Designing a nanobody against a glutaredoxin domain-containing protein

A tyrosine, with a ring that can stack and a hydroxyl that can hydrogen bond, sits on a helix of our target, a glutaredoxin domain-containing protein from Lophotrochozoa. The binder is a nanobody (VHH), whose three variable loops are called CDR1, CDR2 and CDR3. All structures and outcomes here are computed predictions, and none has been measured.

Target sequence: MASAIPFVDYKIKQRKVLLFSKTFSPESSMVKSILSQYSLSDKDYEIVEIEKRQDCVQIENYFQFLCLDDSRAVPQLFIDGHYIGGAKQINLLQKSGELKRILKEAHALD

Starting nanobody: QVQLVETGGGSVQAGDSLTLSCAASERTANIRIVGWYRQVPGKEREPVAALHINLGMTNYADSVEGRFTISRDNAKNTMYLRMSSLKPEDTAVYYCAAFKLDDDDDLIPYWGQGTQVTVSS

Computed backbone of the complex, before any changes:
Amino acid sequence: MASAIPFVDYKIKQRKVLLFSKTFSPESSMVKSILSQYSLSDKDYEIVEIEKRQDCVQIENYFQFLCLDDSRAVPQLFIDGHYIGGAKQINLLQKSGELKRILKEAHALD
Amino acid sequence: QVQLVETGGGSVQAGDSLTLSCAASERTANIRIVGWYRQVPGKEREPVAALHINLGMTNYADSVEGRFTISRDNAKNTMYLRMSSLKPEDTAVYYCAAFKLDDDDDLIPYWGQGTQVTVSS
């Protein structure tokens, strides 16, 4: 239970929409604002703030492998067990309308 | 000790397809991620595709998305990279990688020896 990798894997499987974030991160705040437009239920959507966790560095190290783009940064968004992207990709998906489609396919929108 | 052997590299023309295989010497229960990396001389090794064993999730580098497909045959301990619509920019040494979780919750990489892929215009 204290291990970072099993924790991250569990959260990705447990929630339809999962955002890893740091409360002070401007990029994380932008993504939270984008997602707030979609009336996501608390059952489906979870934000994991990592900056105060004892395993923060281990979680960030895992992102390098999990996200493929060598990013250790937050935010990192997962929907329906699939990696969606960090701040740049999420903004692009929002502007194109593709983020809404992805959320609908995951049954995260009513 | 995980040993990985890549096969399937070679020389092809732009637009062709090629499939790389990566066979593992033994099954290991703690492999979390398998993937493909590539390296052009003078550049750092870069990720191409990854398959997350427990999640069943696949990820691709932007430069190959829509053209490359990673897959795995669990019974044979073999992973594949199907490369289509190849471009001269895909020319590189391709490395198979496996990432094993150790007792300290660290991912430990194991690498194959590499296989050359050359794409002529």
């Amino acid at each position: 239970m204290a291990s970072a990798i099993p924790f991250v894997d569990y959260k990705i499987k447990q929630r339809k929409v999962l955002l890893f974030s740091k409360t002070f991160s401007p990029e994380s705040s932008m993504v939270k604002s984008i997602l707030s437009q979609y009336s996501l239920s608390d059952k489906d959507y979870e934000i994991v703030e990592i900056e105060k966790r004892q395993d923060c560095v281990q979680i960030e190290n895992y992102f390098q492998f999990l996200c493929l783009d060598d990013s250790r940064a937050v935010p990192q968004l997962f929907i329906d067990g699939h990696y969606i992207g960090g701040a740049k990709q999420i903004n692009l998906l929002q502007k194109s309308g593709e983020l809404k489609r992805i959320l609908k396919e995951a049954h995260a929108l009513d | 000790q995980v040993q990985l052997v890549e096969t399937g590299g070679g020389s092809v023309q732009a637009g062709d397809s090629l499939t790389l295989s990566c066979a593992a010497s033994e099954r290991t229960a703690n492999i979390r991620i398998v993937g493909w990396y590539r390296q052009v001389p003078g550049k750092e090794r870069e990720p191409v595709a990854a398959l997350h064993i427990n999640l069943g999730m696949t990820n691709y580098a932007d430069s190959v998305e829509g053209r490359f497909t990673i897959s795995r045959d669990n019974a044979k301990n073999t992973m594949y990279l199907r490369m289509s619509s190849l471009k001269p920019e895909d020319t590189a040494v391709y490395y198979c990688a496996a990432f094993k979780l150790d007792d300290d919750d660290d991912l430990i990489p194991y690498w194959g020896q590499g296989t050359q892929v050359t794409v002529s215009s």

Residues are numbered sequentially along each chain, with no antibody scheme. Each variant mutates the current lead, meaning the best nanobody so far, and is compared with it. The first lead is the starting design, which has no reliably modelled position on the target.

1. What happens when Leu107 in CDR3 is mutated to Tyr? Predicted binding is weaker, and the starting design stays. A branched aliphatic side chain becomes a larger ring with a polar tip, but neither version docks convincingly, so no particular contact can be blamed.

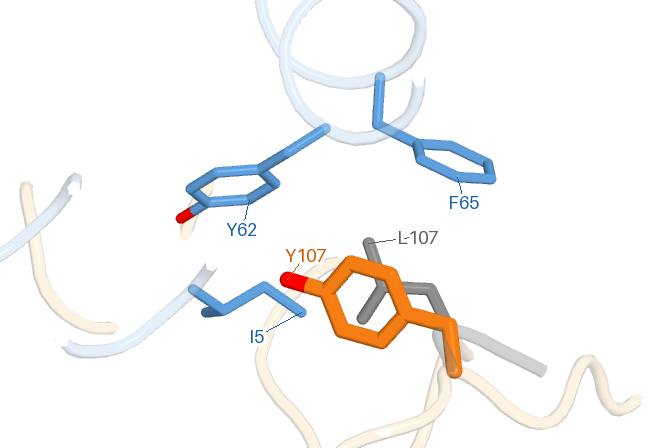
Leu107 to Tyr, with the old side chain in gray, the new one in orange, and target residues Ile5, Tyr62 and Phe65 in blue. Only one of the repeated predictions is pictured each time, with dashes for its possible hydrogen bonds; the text follows the consensus of the predictions, so the two can differ.

2. How does Ile33 to Tyr, in CDR1, fare? It is a predicted loss and is dropped. Tyrosine needs more room than isoleucine, though with the binder's placement unsettled we cannot tell whether size is the trouble.

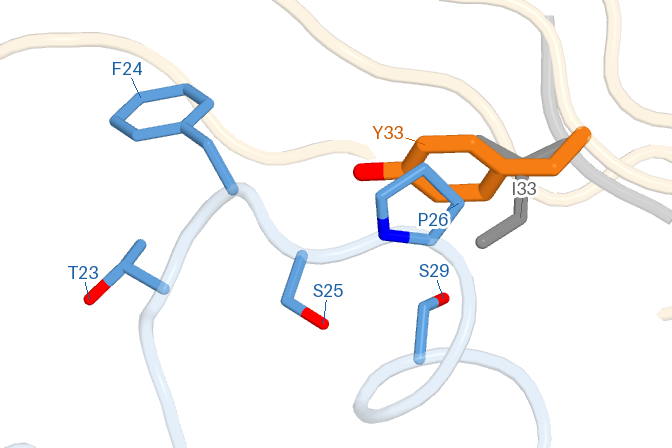
Ile33 to Tyr near target Phe24, Ser25 and Pro26, with the old binder overlaid on the new pose.

3. What about two CDR2 mutations together, His52 to Met and Asn59 to Tyr? The pair is predicted to weaken binding, so neither is kept. Two polar side chains give way to more hydrophobic ones. There is no dependable interface to inspect, and this variant alone cannot separate their effects.

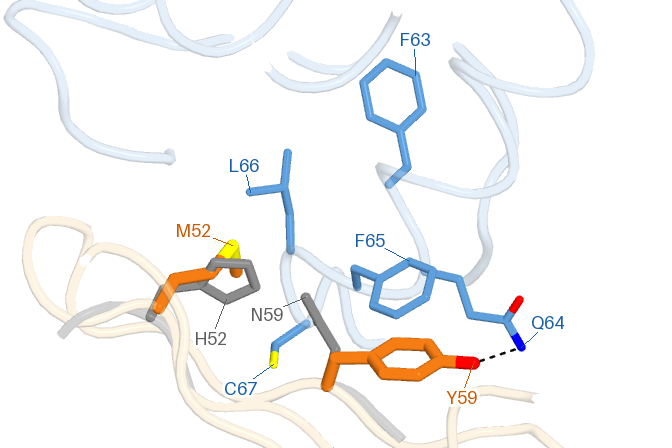
His52 to Met and Asn59 to Tyr near target Phe65, Leu66 and Cys67, with the old binder overlaid on the new pose.

4. Does Asn59 to Glu in CDR2, combined with Leu101 to Gly in CDR3, help or hurt? It is expected to hurt, and both are discarded. One mutation adds a negative charge, while the other removes a hydrophobic side chain and loosens the backbone. Either could be responsible, and the docking is too uncertain to say which.

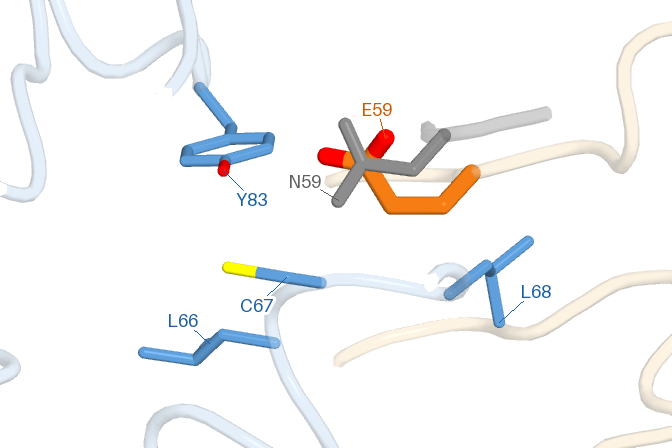
Asn59 to Glu beside target Leu66, Cys67, Leu68 and Tyr83.

5. What does Asp105 to Tyr do in CDR3? It makes a poorer predicted binder, leaving the lead unchanged. Trading a small acid for a large aromatic group yields no trustworthy complex, so contacts offer no explanation.

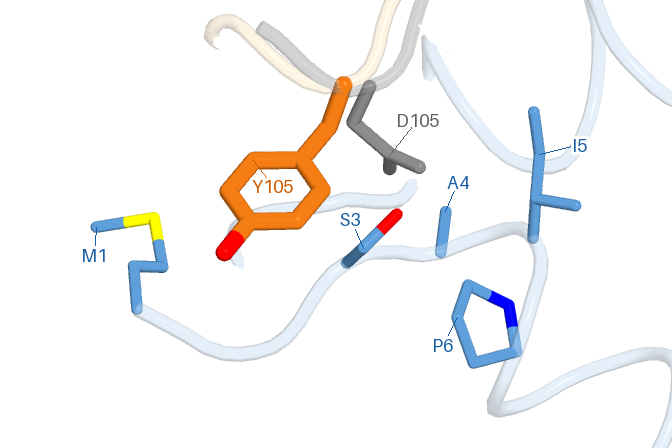
Asp105 to Tyr beside target Ser3, Ile5 and Pro6.

6. And His52 to Met on its own? Predicted binding is again weaker, so histidine stays. This CDR2 mutation is therefore unfavorable even without the change at position 59. Methionine lacks histidine's hydrogen-bonding ring, which may matter, although neither model is firm enough to show it.

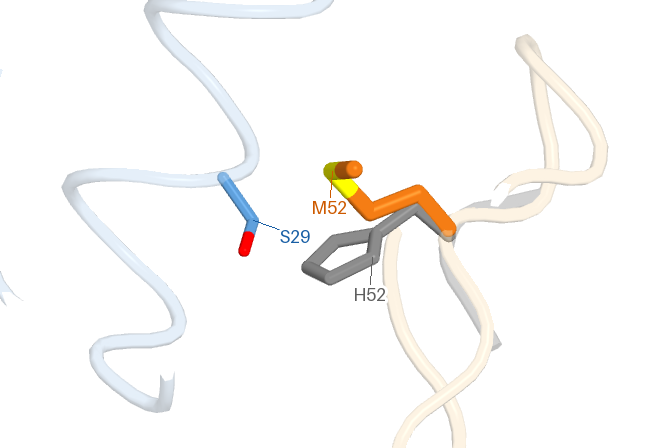
His52 to Met near target Ser29, with the old binder overlaid on the new pose.

7. How does CDR1 respond to Ile33 to Leu? The result is a predicted loss, and isoleucine is retained. The two side chains have the same atoms and differ in where they branch. Without a settled binding mode, the cause remains open.

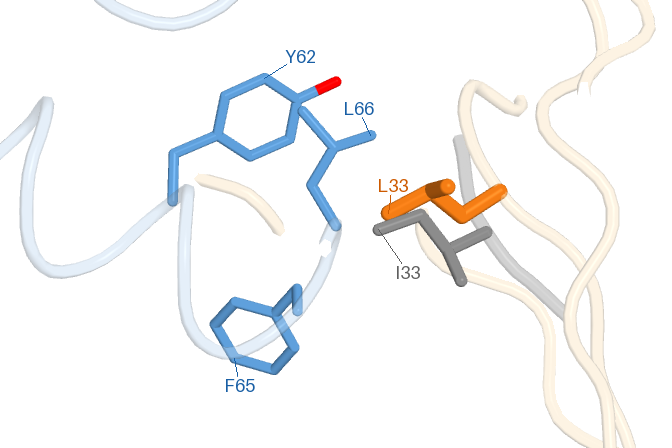
Ile33 to Leu beside target Tyr62, Phe65 and Leu66.

8. What follows from Leu55 to Asp in CDR2 plus Asp105 to Val in CDR3? Together they are expected to hurt, and the lead keeps neither. In effect, an acid and a hydrophobic group trade loops while net charge stays the same. The uncertain models cannot assign the loss to either site.

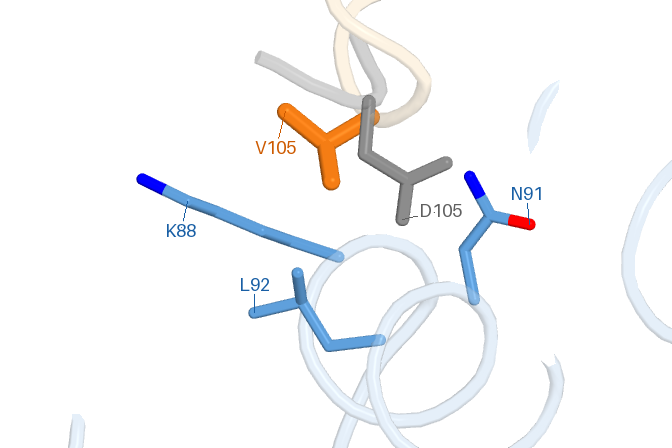
Asp105 to Val near target Lys88, Asn91 and Leu92, with the old binder overlaid on the new pose.

9. Where does Leu55 to Tyr leave the design? It becomes a poorer predicted binder, so leucine remains. Both an acid and an aromatic have now appeared at this CDR2 position in losing variants, but only tyrosine is tested alone, and neither gives contacts we can rely on.

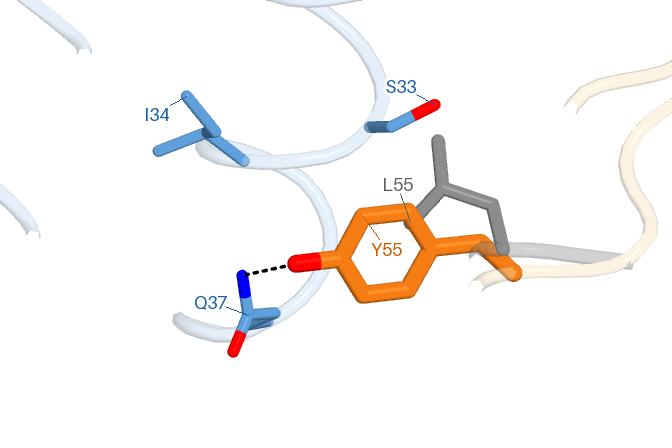
Leu55 to Tyr near target Ser33, Ile34 and Gln37, with the old binder overlaid on the new pose.

10. What is the effect of Arg32 to Gly in CDR1? The mutation is predicted to weaken binding and is set aside. It removes a long, positively charged side chain and adds flexibility. Either might be costly, but the nanobody's position is still in doubt.

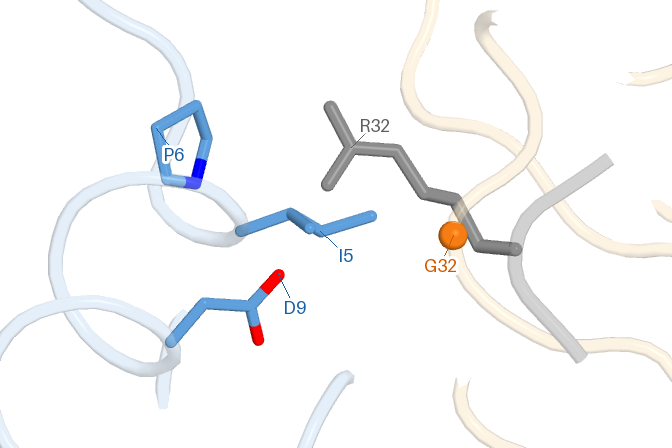
Arg32 to Gly beside target Ile5, Pro6 and Asp9.

11. How does Asp105 to Leu compare with the current lead? Its predicted binding is weaker, and aspartate stays. Tyrosine, valine (as part of a pair) and leucine have all accompanied losses here. That suggests a preference for a small polar or acidic group, though these models supply no credible contact to confirm it.

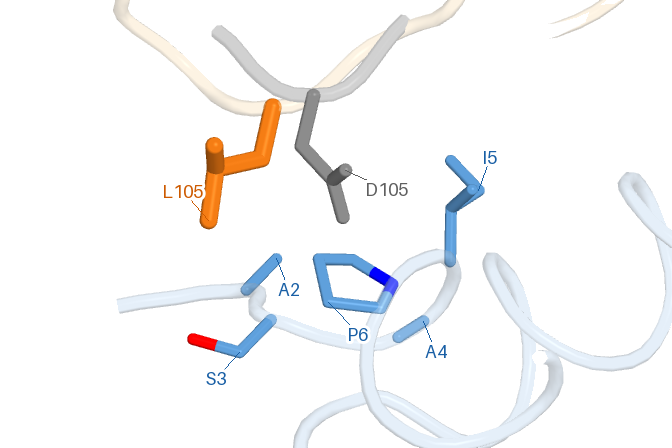
Asp105 to Leu beside target Ala2, Ser3, Ile5 and Pro6.

12. What comes of Leu107 to Phe in CDR3? This is a predicted loss, so the starting design still leads. Since phenylalanine and tyrosine both lose, the ring is a likelier cause than tyrosine's hydroxyl. That inference rests on chemistry alone, as the docking remains unresolved.

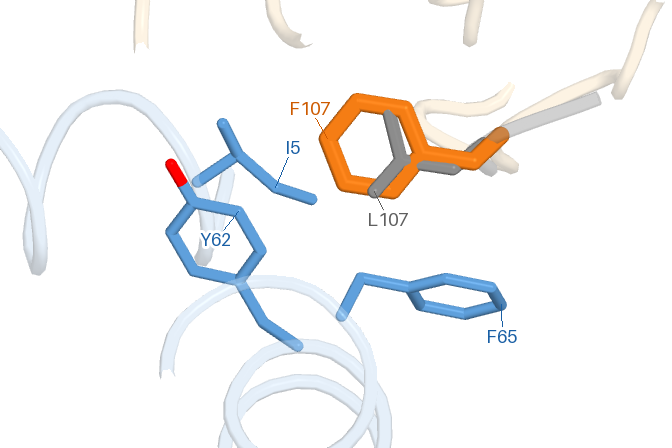
Leu107 to Phe beside target Ile5, Tyr62 and Phe65.

13. What happens with Thr28 to Ile in CDR1 and Lys100 to Glu in CDR3? Predicted binding is stronger, and this variant becomes the current lead. The nanobody now has an interpretable position on the target, yet neither new residue makes a lasting contact with it. The added hydrophobicity or the charge reversal might act indirectly, through loop shape or overall electrostatics. Because the mutations arrive together, neither can take the credit alone.

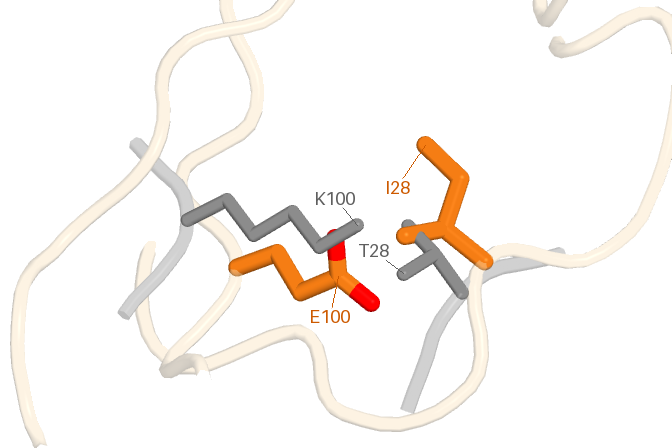
Thr28 to Ile and Lys100 to Glu, with no target residue near enough to draw.

14. How does Arg32 to His, in CDR1, turn out? It brings a large predicted gain and joins the lead. Arginine forms a salt bridge with target Asp9. Histidine keeps that partner through a hydrogen bond, also hydrogen bonds to target Tyr62, and rests against target Ile5 and Tyr62. Elsewhere, binder Leu55 now meets target Asp9, and binder Asp105 meets target Pro6. A plausible reading is that the compact, polar ring suits this mixed polar and hydrophobic patch and lets the neighboring loops settle closer. The earlier loss with glycine suggests that simply removing arginine is not enough.

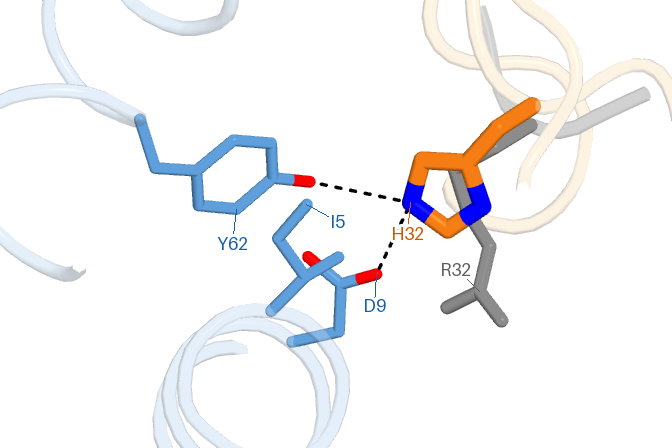
Arg32 to His beside target Ile5, Asp9 and Tyr62.

15. What does Ile31 to Leu do, one step along CDR1? It is predicted to strengthen binding and is carried forward. Neither side chain touches the target consistently, so direct contacts do not explain the gain. Moving the branch away from the backbone may help the loop present its neighbor His32, but that is conjecture.

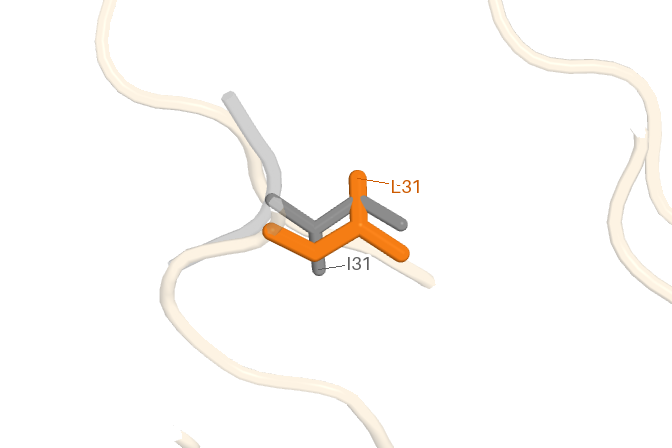
Ile31 to Leu, with no target residue close enough to show.

16. How does Ile33 to Leu fare in the current lead? Predicted binding is about the same, and the lead keeps isoleucine. Either side chain lies against target Phe65, so both seem able to supply the hydrophobic surface that this ring favors. The same mutation is a predicted loss in the starting design, which shows how an outcome can depend on the surrounding sequence.

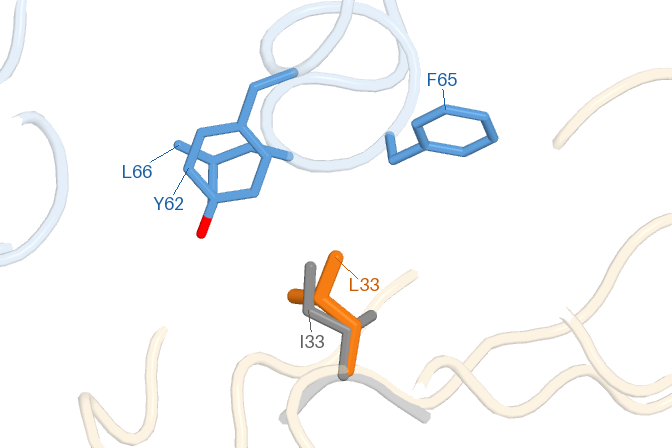
Ile33 to Leu, shown with target Tyr62, Phe65 and Leu66.

17. What about Met57 to Val in CDR2? Predicted binding is far weaker, so methionine stays. Its long, flexible side chain nestles among target Ile12, Leu66, Phe78 and His82, a largely hydrophobic cluster where helices meet strands. Valine loses those contacts and only grazes target Gly81 and Tyr83. Both residues are hydrophobic, so the likely difference is reach: valine is short and branches right beside the backbone.

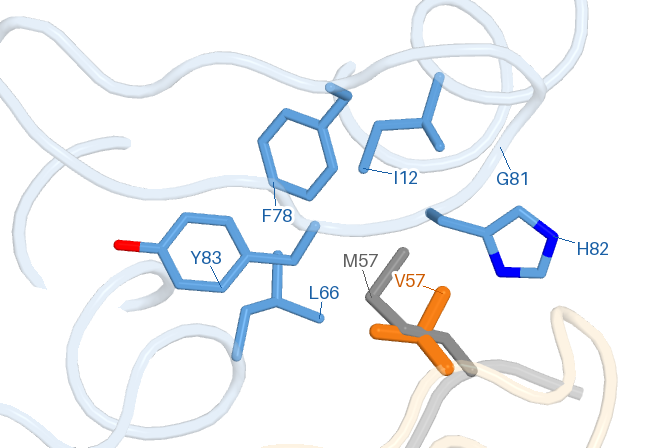
Met57 to Val among target Ile12, Leu66, Phe78, Gly81, His82 and Tyr83.

18. What does Leu107 to Phe do in the current lead? It is expected to hurt, and leucine is retained. Both side chains press against target Ile5, Tyr62 and Phe65, and binder Met57 even gains a contact with target Tyr83, so the contacts alone do not account for the loss. Taken with the earlier tyrosine and phenylalanine results, it suggests that a flat, rigid ring fits here less comfortably than leucine does.

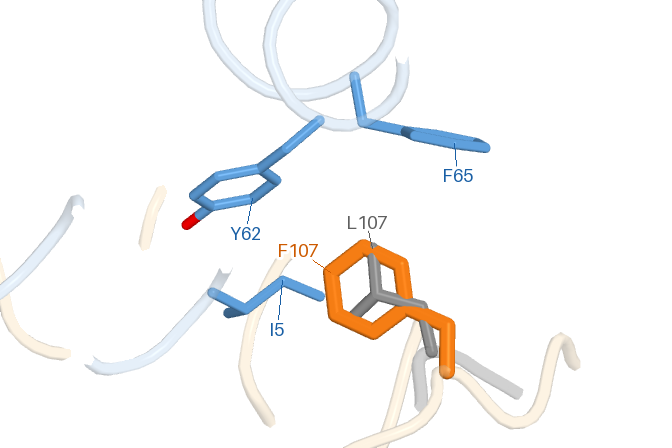
Leu107 to Phe, shown with target Ile5, Tyr62 and Phe65.

19. What is the effect of Val34 to Ile in CDR1? Predicted binding is essentially unchanged, and the mutation is not adopted. Neither residue holds a contact with the target, which is consistent with one extra carbon making little difference.

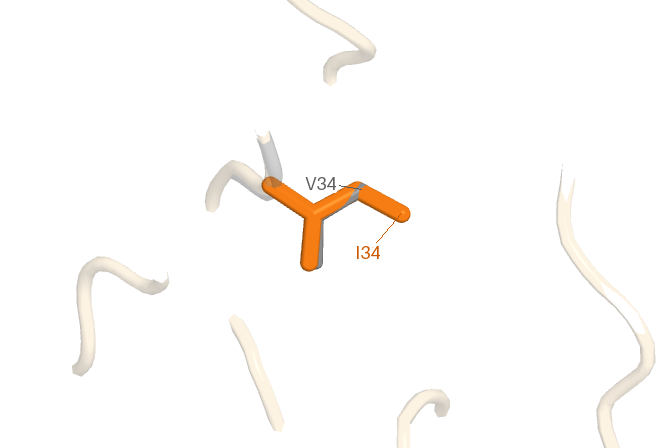
Val34 to Ile, with no target residue near enough to draw.

The best design overall is variant 15, which carries Thr28 to Ile, Ile31 to Leu, Arg32 to His and Lys100 to Glu. It is a far better predicted binder than the starting nanobody, and its interface is modelled with confidence.

Final nanobody: QVQLVETGGGSVQAGDSLTLSCAASERIANLHIVGWYRQVPGKEREPVAALHINLGMTNYADSVEGRFTISRDNAKNTMYLRMSSLKPEDTAVYYCAAFELDDDDDLIPYWGQGTQVTVSS

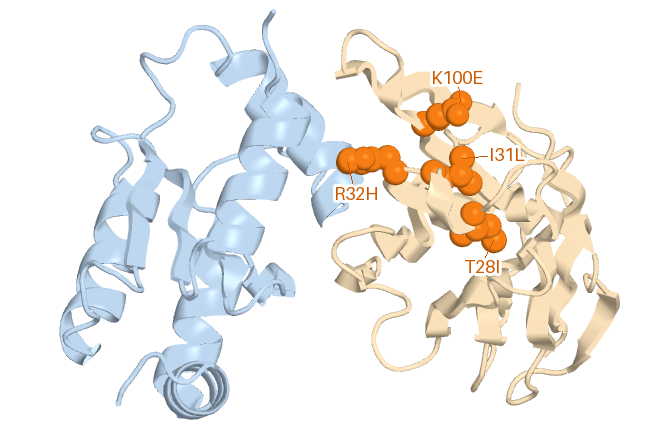
The whole final complex, with the target in pale blue, the binder in pale orange, and the side chains that differ from the start as orange spheres.

What, then, does this target want from a binder? The predictions favor a mostly hydrophobic surface built around hydrogen bonds to target Asp9 and Tyr62. Binder His32 and His52 each bond to both, while His32 also leans on target Ile5 and His52 on target Leu66. A compact polar ring is favored at these positions, over arginine or glycine at 32 and over methionine at 52.

Around this center, shape appears to matter as much as hydrophobicity. The predictions favor a long, flexible methionine at binder position 57 to reach the cluster around target Phe78, and leucine at 107 against target Ile5, Tyr62 and Phe65. Position 33 accepts isoleucine or, in the improved design, leucine against target Phe65, and binder Leu55 covers target Asp9 and Ile12. Binder Phe99 and Leu101 meet target Phe65 and Ile5 respectively, and framework residues Pro47 and Ala50 meet target Leu68, though none of these is tested alone.

Small polar residues complete the modelled interface. Binder Asp105 hydrogen bonds to target Ser3, and binder Asn59, mutated only in pairs, bonds to the backbone of target Leu66. Away from direct contact, the predictions also favor Leu31 and the pairing of Ile28 with Glu100 in the binder. They argue against shortening position 57 to valine, placing tyrosine at 33 or 55, putting an aromatic ring at 107, or replacing Asp105 with a hydrophobic side chain.